The target is the damage-inducible protein DinB from Thalassospira.

Target sequence: MNFNDYGRCMATFNSWQNSVLFDLCAQIGDLERRHDRGMFFGSIHNTLNHILYVDLRILTILRTGEAGPFEPTTIVADDFETLKAMRVEIDTEITEFVESTDHSWQDEIRELPFPDGVTRKLPRQLFLVQLFNHQTHHRSQITSELHKMGLDYGNTDVPYTPDLPLY

Starting binder: SREERREEVKRILEKLADKIEKDDPEAAEKLREVIEEYPDKIPEKFGKDFSEDNKGFIDDLFLDPRGAIKYVRVMVELVRK

Backbone model:
Amino acid sequence: MNFNDYGRCMATFNSWQNSVLFDLCAQIGDLERRHDRGMFFGSIHNTLNHILYVDLRILTILRTGEAGPFEPTTIVADDFETLKAMRVEIDTEITEFVESTDHSWQDEIRELPFPDGVTRKLPRQLFLVQLFNHQTHHRSQITSELHKMGLDYGNTDVPYTPDLPLY
Amino acid sequence: SREERREEVKRILEKLADKIEKDDPEAAEKLREVIEEYPDKIPEKFGKDFSEDNKGFIDDLFLDPRGAIKYVRVMVELVRK
């Protein structure tokens, strides 16, 4: 499996998981989304915003090689309807992005300062890997809360993805 | 104040319309239309970090017109709704 196949597979999986997650988050209501559950970012609402903010930031880095200051508690959309619409649009954008990359793009080394103060030299493809890894990490924080609430978030395994864009 | 917040959001969005205009003139035009037509809805639809003092998120939008266009198209649709 080459990196383009990986990217298409993970973008499809990611869109599926976000769709399921946001449907459940809609069901629990705004009060439950905003309730401080002791999560790393406090609430489901804050965690959903954090995922979205980091996705926007990684896409900016991938396209321009730059980003503004890292502010991990950023609320991109305080209104849930807006947050859901942005999630859908950014998932589409990620799919379009992975379909447009080639080997010269993927192998290009980027030297970037990271928030911990360390400058790193890394291939551009690693930032896309991190986008998917980061989403999965934070989605698991949310699904843990949904489980405690008695909600079934279904299967989270990559091979179960509907309509996987593979051979 | 609410008035100051409304004017701050308006200023950011007007600059954003200018920034994206070369890449998507239609998106820029639609954004300017909703600023004029729906001045009271604009502050409702934007998050609390949408501020001229928030260099992180705002800088990302102005660095990347393609990302900004996606954000703008979502917001315009929701304001008109």

All structures and binding effects here are computed predictions rather than laboratory measurements.

The first step pairs two binder substitutions, L63V and L78K. L63, on helix 4, rests against target T60, E66 and A67, and L78, on helix 5, against target E81 and T82. If both are introduced, binding is predicted to weaken sharply. No reliable pose emerges, and the two effects cannot be separated.

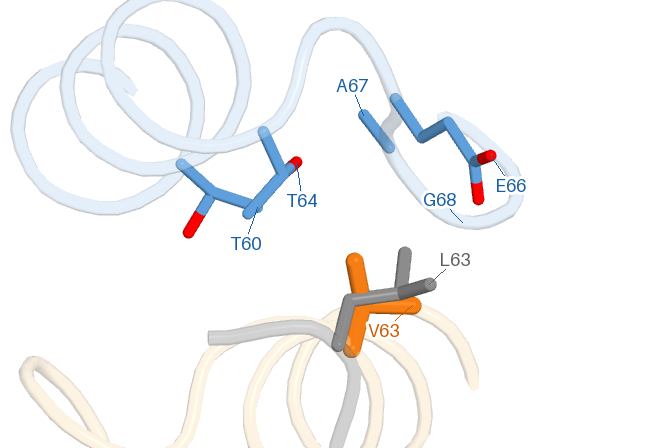
L63V near target T60, E66 and A67, with the old side chain gray, the new one orange and target residues blue. In every panel, a dashed line is a polar contact in that particular model; a bond that most other predictions lack is treated as absent in the text.

G56F replaces a helix 4 glycine that grazes target G68, P69 and E71. Against the parent sequence, still the starting binder, it likely loses heavily on binding. The pose becomes uncertain, perhaps because a phenyl ring cannot fit beside this target loop.

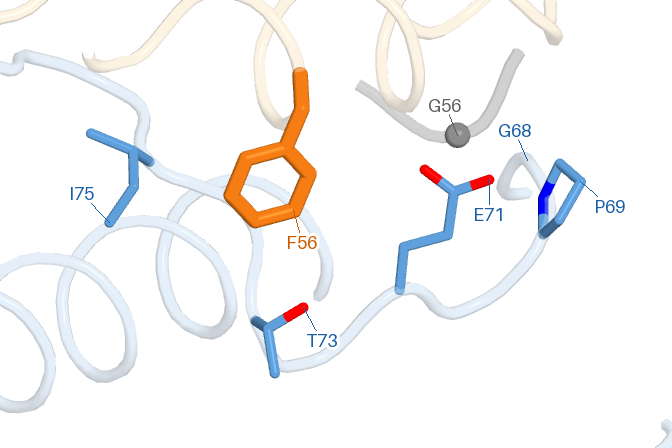
G56F laid onto the earlier pose, near target G68, P69 and E71.

L78I alone reshapes the side chain lying on target E81 and T82. Modeling suggests a large loss of affinity, with no dependable pose. Branching at the beta carbon may suit this helical position poorly.

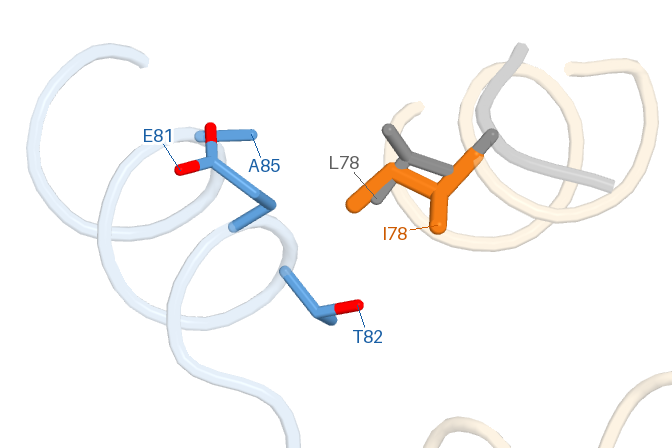
L78I beside target E81, T82 and A85.

D59T alters a helix 4 aspartate that only brushes target G68 and P69. It yields a binder expected to grip far less firmly. The threonine does pack against target G68, so the contacts leave the loss unexplained.

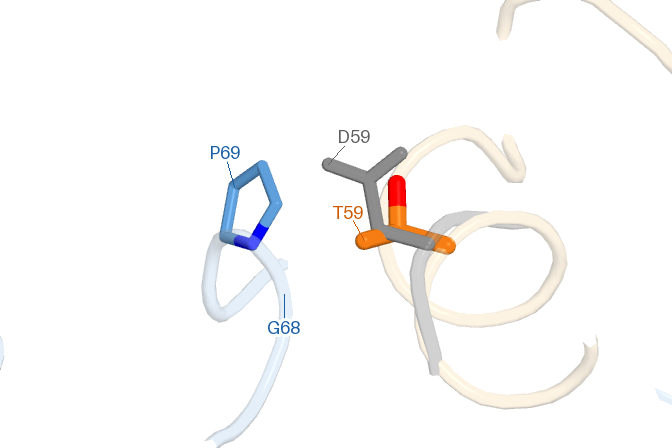
D59T beside target G68 and P69.

V74I enlarges a helix 5 valine seated on target A85, M86 and E89. This variant is predicted to bind about as tightly as the parent sequence, which is kept. Isoleucine meets the same residues, and its extra carbon apparently adds little.

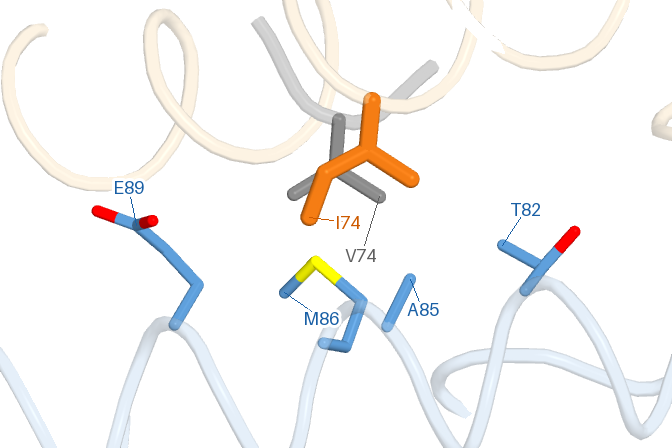
V74I against target A85, M86 and E89.

L63F and L78Q revisit the leucines facing target T60, E66 and A67, and E81 and T82, respectively. With both introduced, computed binding weakens greatly. There is no trustworthy pose, and this step alone cannot apportion the loss.

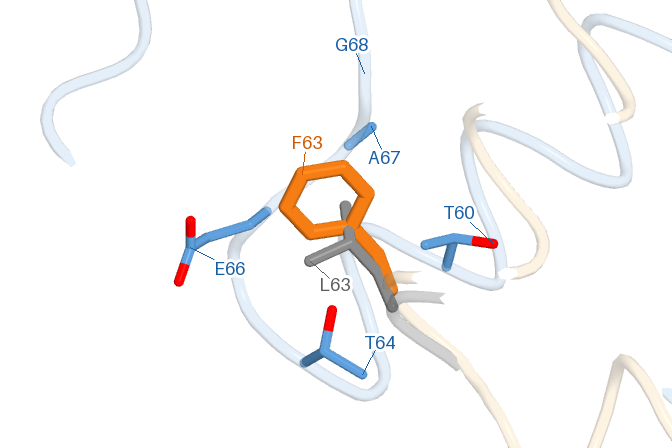
L63F near target T60, E66 and A67.

K55F changes a helix 4 lysine that skims target E71, while Y71S changes a helix 5 tyrosine resting on target M86. Against the parent sequence, the pair likely loses by a wide margin. The pose is unresolved; losing the tyrosine's packing is a plausible cause, but K55F could also contribute.

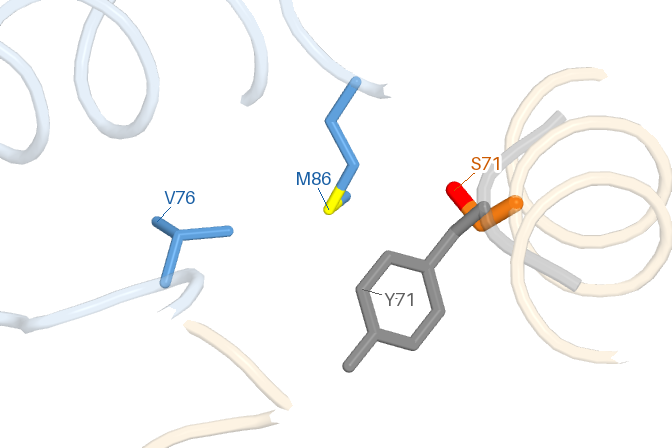
Y71S near target V76 and M86.

R66W replaces a helix 5 arginine lying against the like-charged target R63. Modeling suggests that much affinity is lost, and gives no convincing pose. Whatever repulsion it suffers, arginine may suit these charged surroundings better than an aromatic ring.

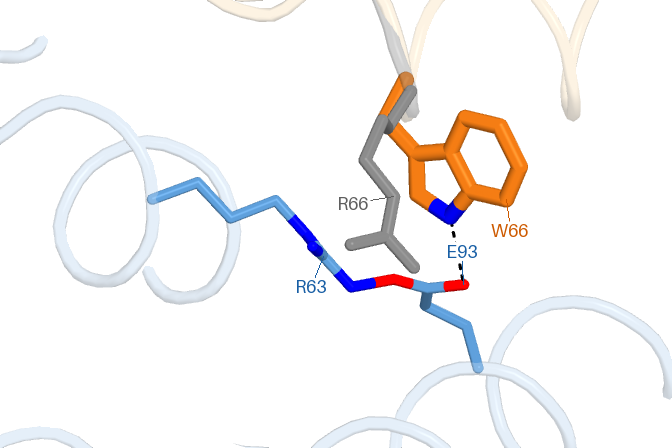
R66W near target R63 and E93.

K70R exchanges a helix 5 lysine that packs against target E89 and E93 and forms salt bridges with E89 and E96. The resulting binder is predicted to hold much less firmly and cannot be placed reliably. Since the charge is preserved, lysine's shape or flexibility probably matters.

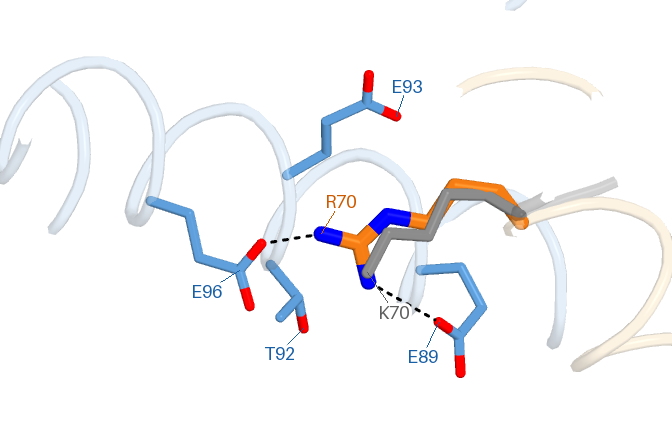
K70R among target E89, E93 and E96.

F57N replaces the helix 4 ring covering target T74 and V76. This variant is expected to bind far less tightly than the parent sequence. No clear pose results, presumably because a small amide cannot replace the nonpolar packing.

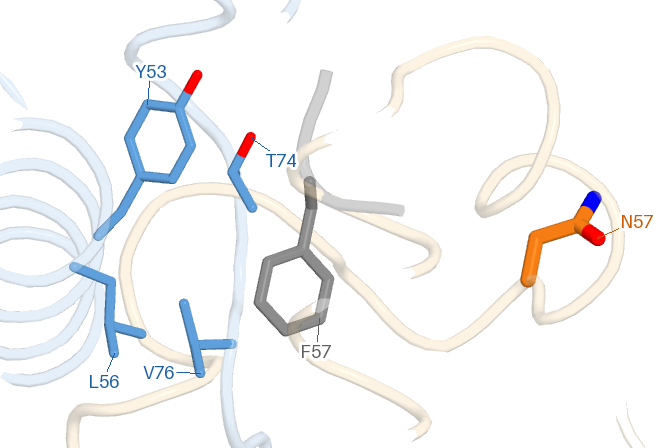
F57N laid onto the earlier pose, near target Y53, L56, T74 and V76.

D49M changes a helix 3 aspartate that scarcely reaches target I75. If it is introduced, predicted binding improves greatly, and this becomes the parent sequence. Methionine packs against target V76 and M86, and binder D60 and Y71 gain contact with target L56, although binder V74 leaves target M86. A nonpolar side chain probably suits this hydrophobic patch better than a carboxylate, which is costly to strip of water.

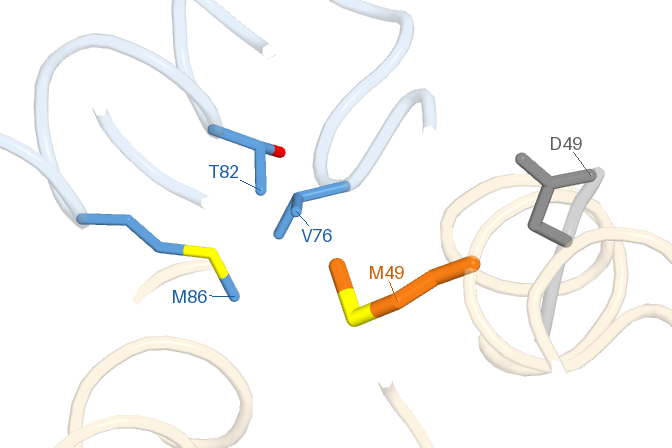
D49M near target V76 and M86, with the old binder laid onto the new pose.

G67L adds a side chain on helix 5, where glycine hardly touches target R63. Against the parent sequence it likely wins on binding, and it is carried forward. Leucine reaches target L56 and L59, plausibly filling a hydrophobic gap between helices. Binder M49 meanwhile trades target M86 for I75, A77 and D78.

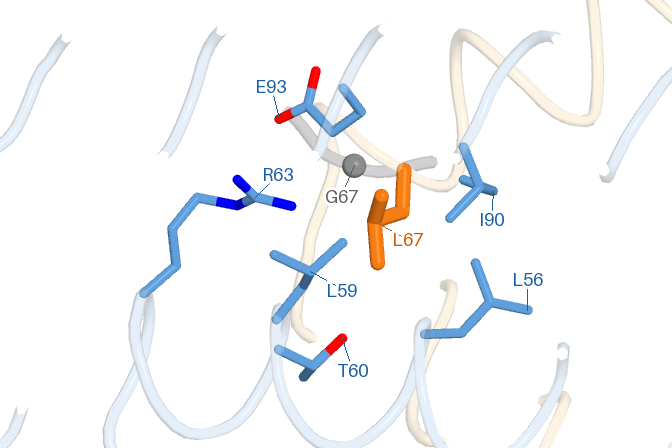
G67L near target L56, L59 and R63.

M49W enlarges the methionine now lying along the target loop from I75 to D78. It yields a binder modeled to grip far less firmly. Tryptophan keeps only target V76, suggesting that its rigid ring is too bulky to follow the loop.

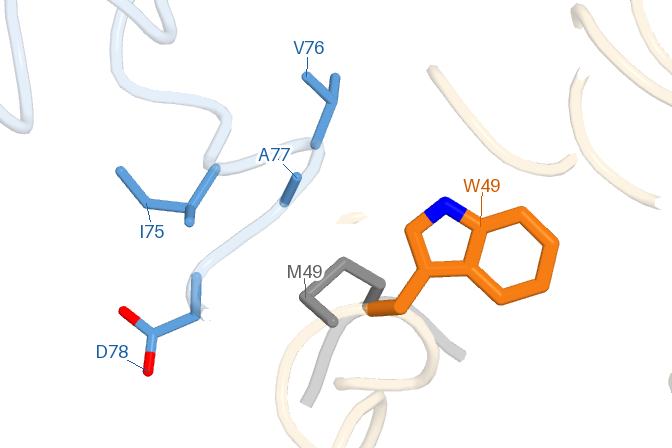
M49W beside target I75, V76, A77 and D78.

L63N comes with D64Q. Binder L63 touches target T60, E66 and A67, while D64, in the adjoining loop, hydrogen-bonds to target T60 and pairs with R63. The variant is predicted to bind much less tightly. Asparagine merely grazes target T64, and glutamine touches target R63 without the salt bridge or the bond to T60. Lost packing, lost polar bonds or both could be responsible.

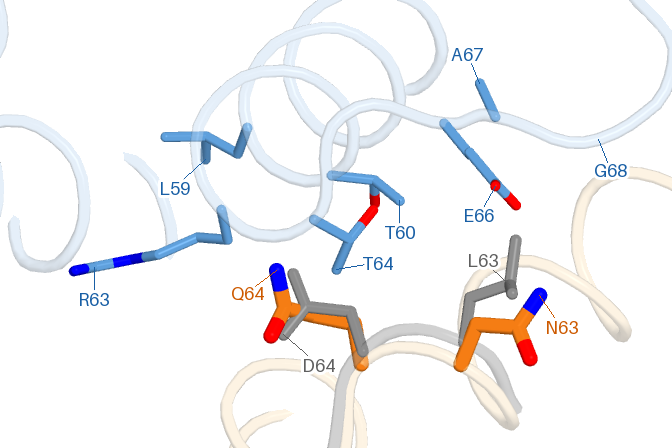
D64Q and L63N near target T60, R63, T64 and E66.

R66Y replaces the arginine beside target R63, which in this parent sequence also forms salt bridges with target E93 and E96. If it is introduced, binding is expected to weaken. Tyrosine still leans on target R63 but loses both bridges, and binder M49 loses much of its loop contact. Those attractions may outweigh the neighboring like charge.

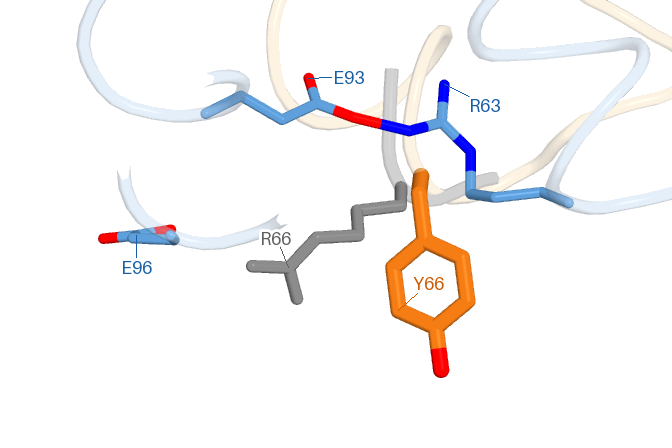
R66Y near target R63, E93 and E96.

M49V shortens the side chain along target I75 to D78, and D60L replaces a helix 4 aspartate hydrogen-bonded to the backbone of target G68. Against the parent sequence the pair likely wins on binding, and both are kept. Valine retains target I75, V76 and A77, while leucine nestles among target Y53, L56, R57, T60 and A67. That broad packing may outweigh the lost hydrogen bond, though neither substitution is tested alone.

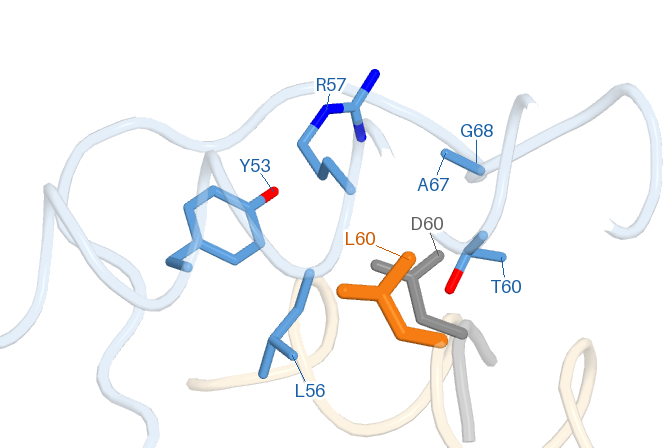
D60L among target Y53, L56, R57, T60 and A67.

G56P and L63K change a glycine now skirting target Y53 and T74 and a leucine on target E66 and A67. Modeling suggests that affinity stays about level, so the parent sequence stands. Proline meets target E71, and lysine keeps the leucine's contacts while adding a salt bridge to target E66. Its long aliphatic stem may stand in for leucine, although the two substitutions could also offset each other.

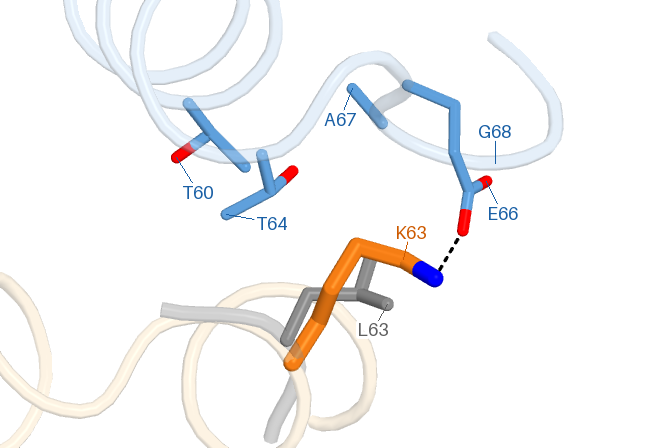
L63K beside target E66 and A67.

L78Q, now alone, replaces the leucine on target E81 and T82. It yields a binder predicted to grip about as firmly, and is not adopted. Glutamine keeps both contacts, though binder K45 loses its salt bridge to target E81. In this background, at least, the position seems to accept a polar side chain without beta branching.

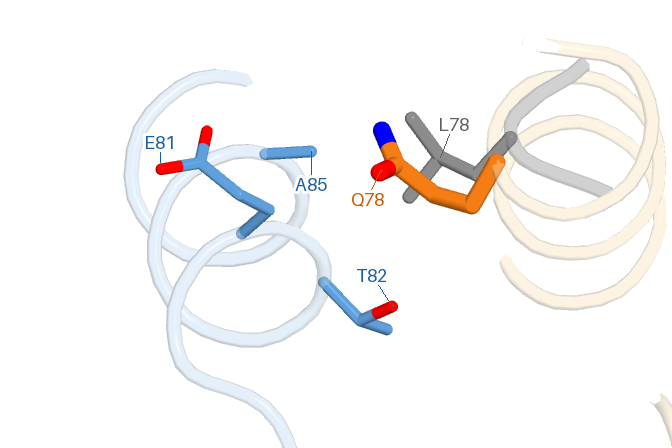
L78Q beside target E81, T82 and A85.

The best design overall carries D49V, D60L and G67L, and is predicted to bind far better than the start.

Its sequence: SREERREEVKRILEKLADKIEKDDPEAAEKLREVIEEYPDKIPEKFGKVFSEDNKGFIDLLFLDPRLAIKYVRVMVELVRK

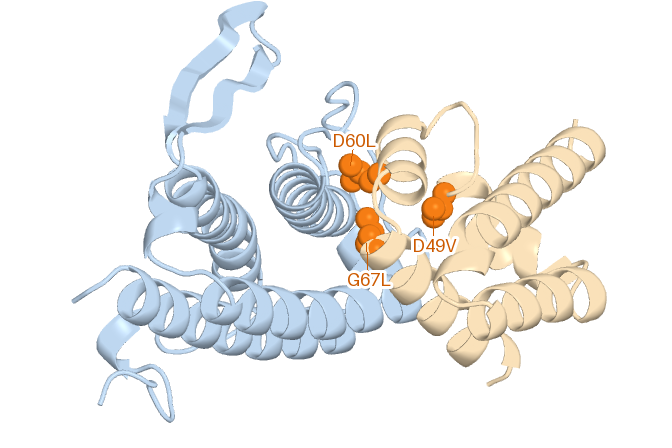
The whole final complex, with the target pale blue, the binder pale orange and side chains that differ from the start as orange spheres.

The predictions favor a nonpolar center: binder F57, L60 and L67 gathered around target L56, with binder Y71 and V74 on target M86. Binder position 49 wants a modest hydrophobic side chain, methionine or valine, against the target loop around V76. Around this center they favor complementary charges, with binder D64 facing target R63, binder R66 and K70 facing the target's acidic stretch around E89 and E93, and binder K45 and K48 near target D78, D79 and E81.

On the binder, the predictions argue against tryptophan at 49, phenylalanine at 56, aromatics at 66 and loss of the ring at 57. They also disfavor D59T and the conservative-looking K70R and L78I. Binder positions 63 and 78 appear to allow some polarity in the improved background, where the side chain can still preserve the packing.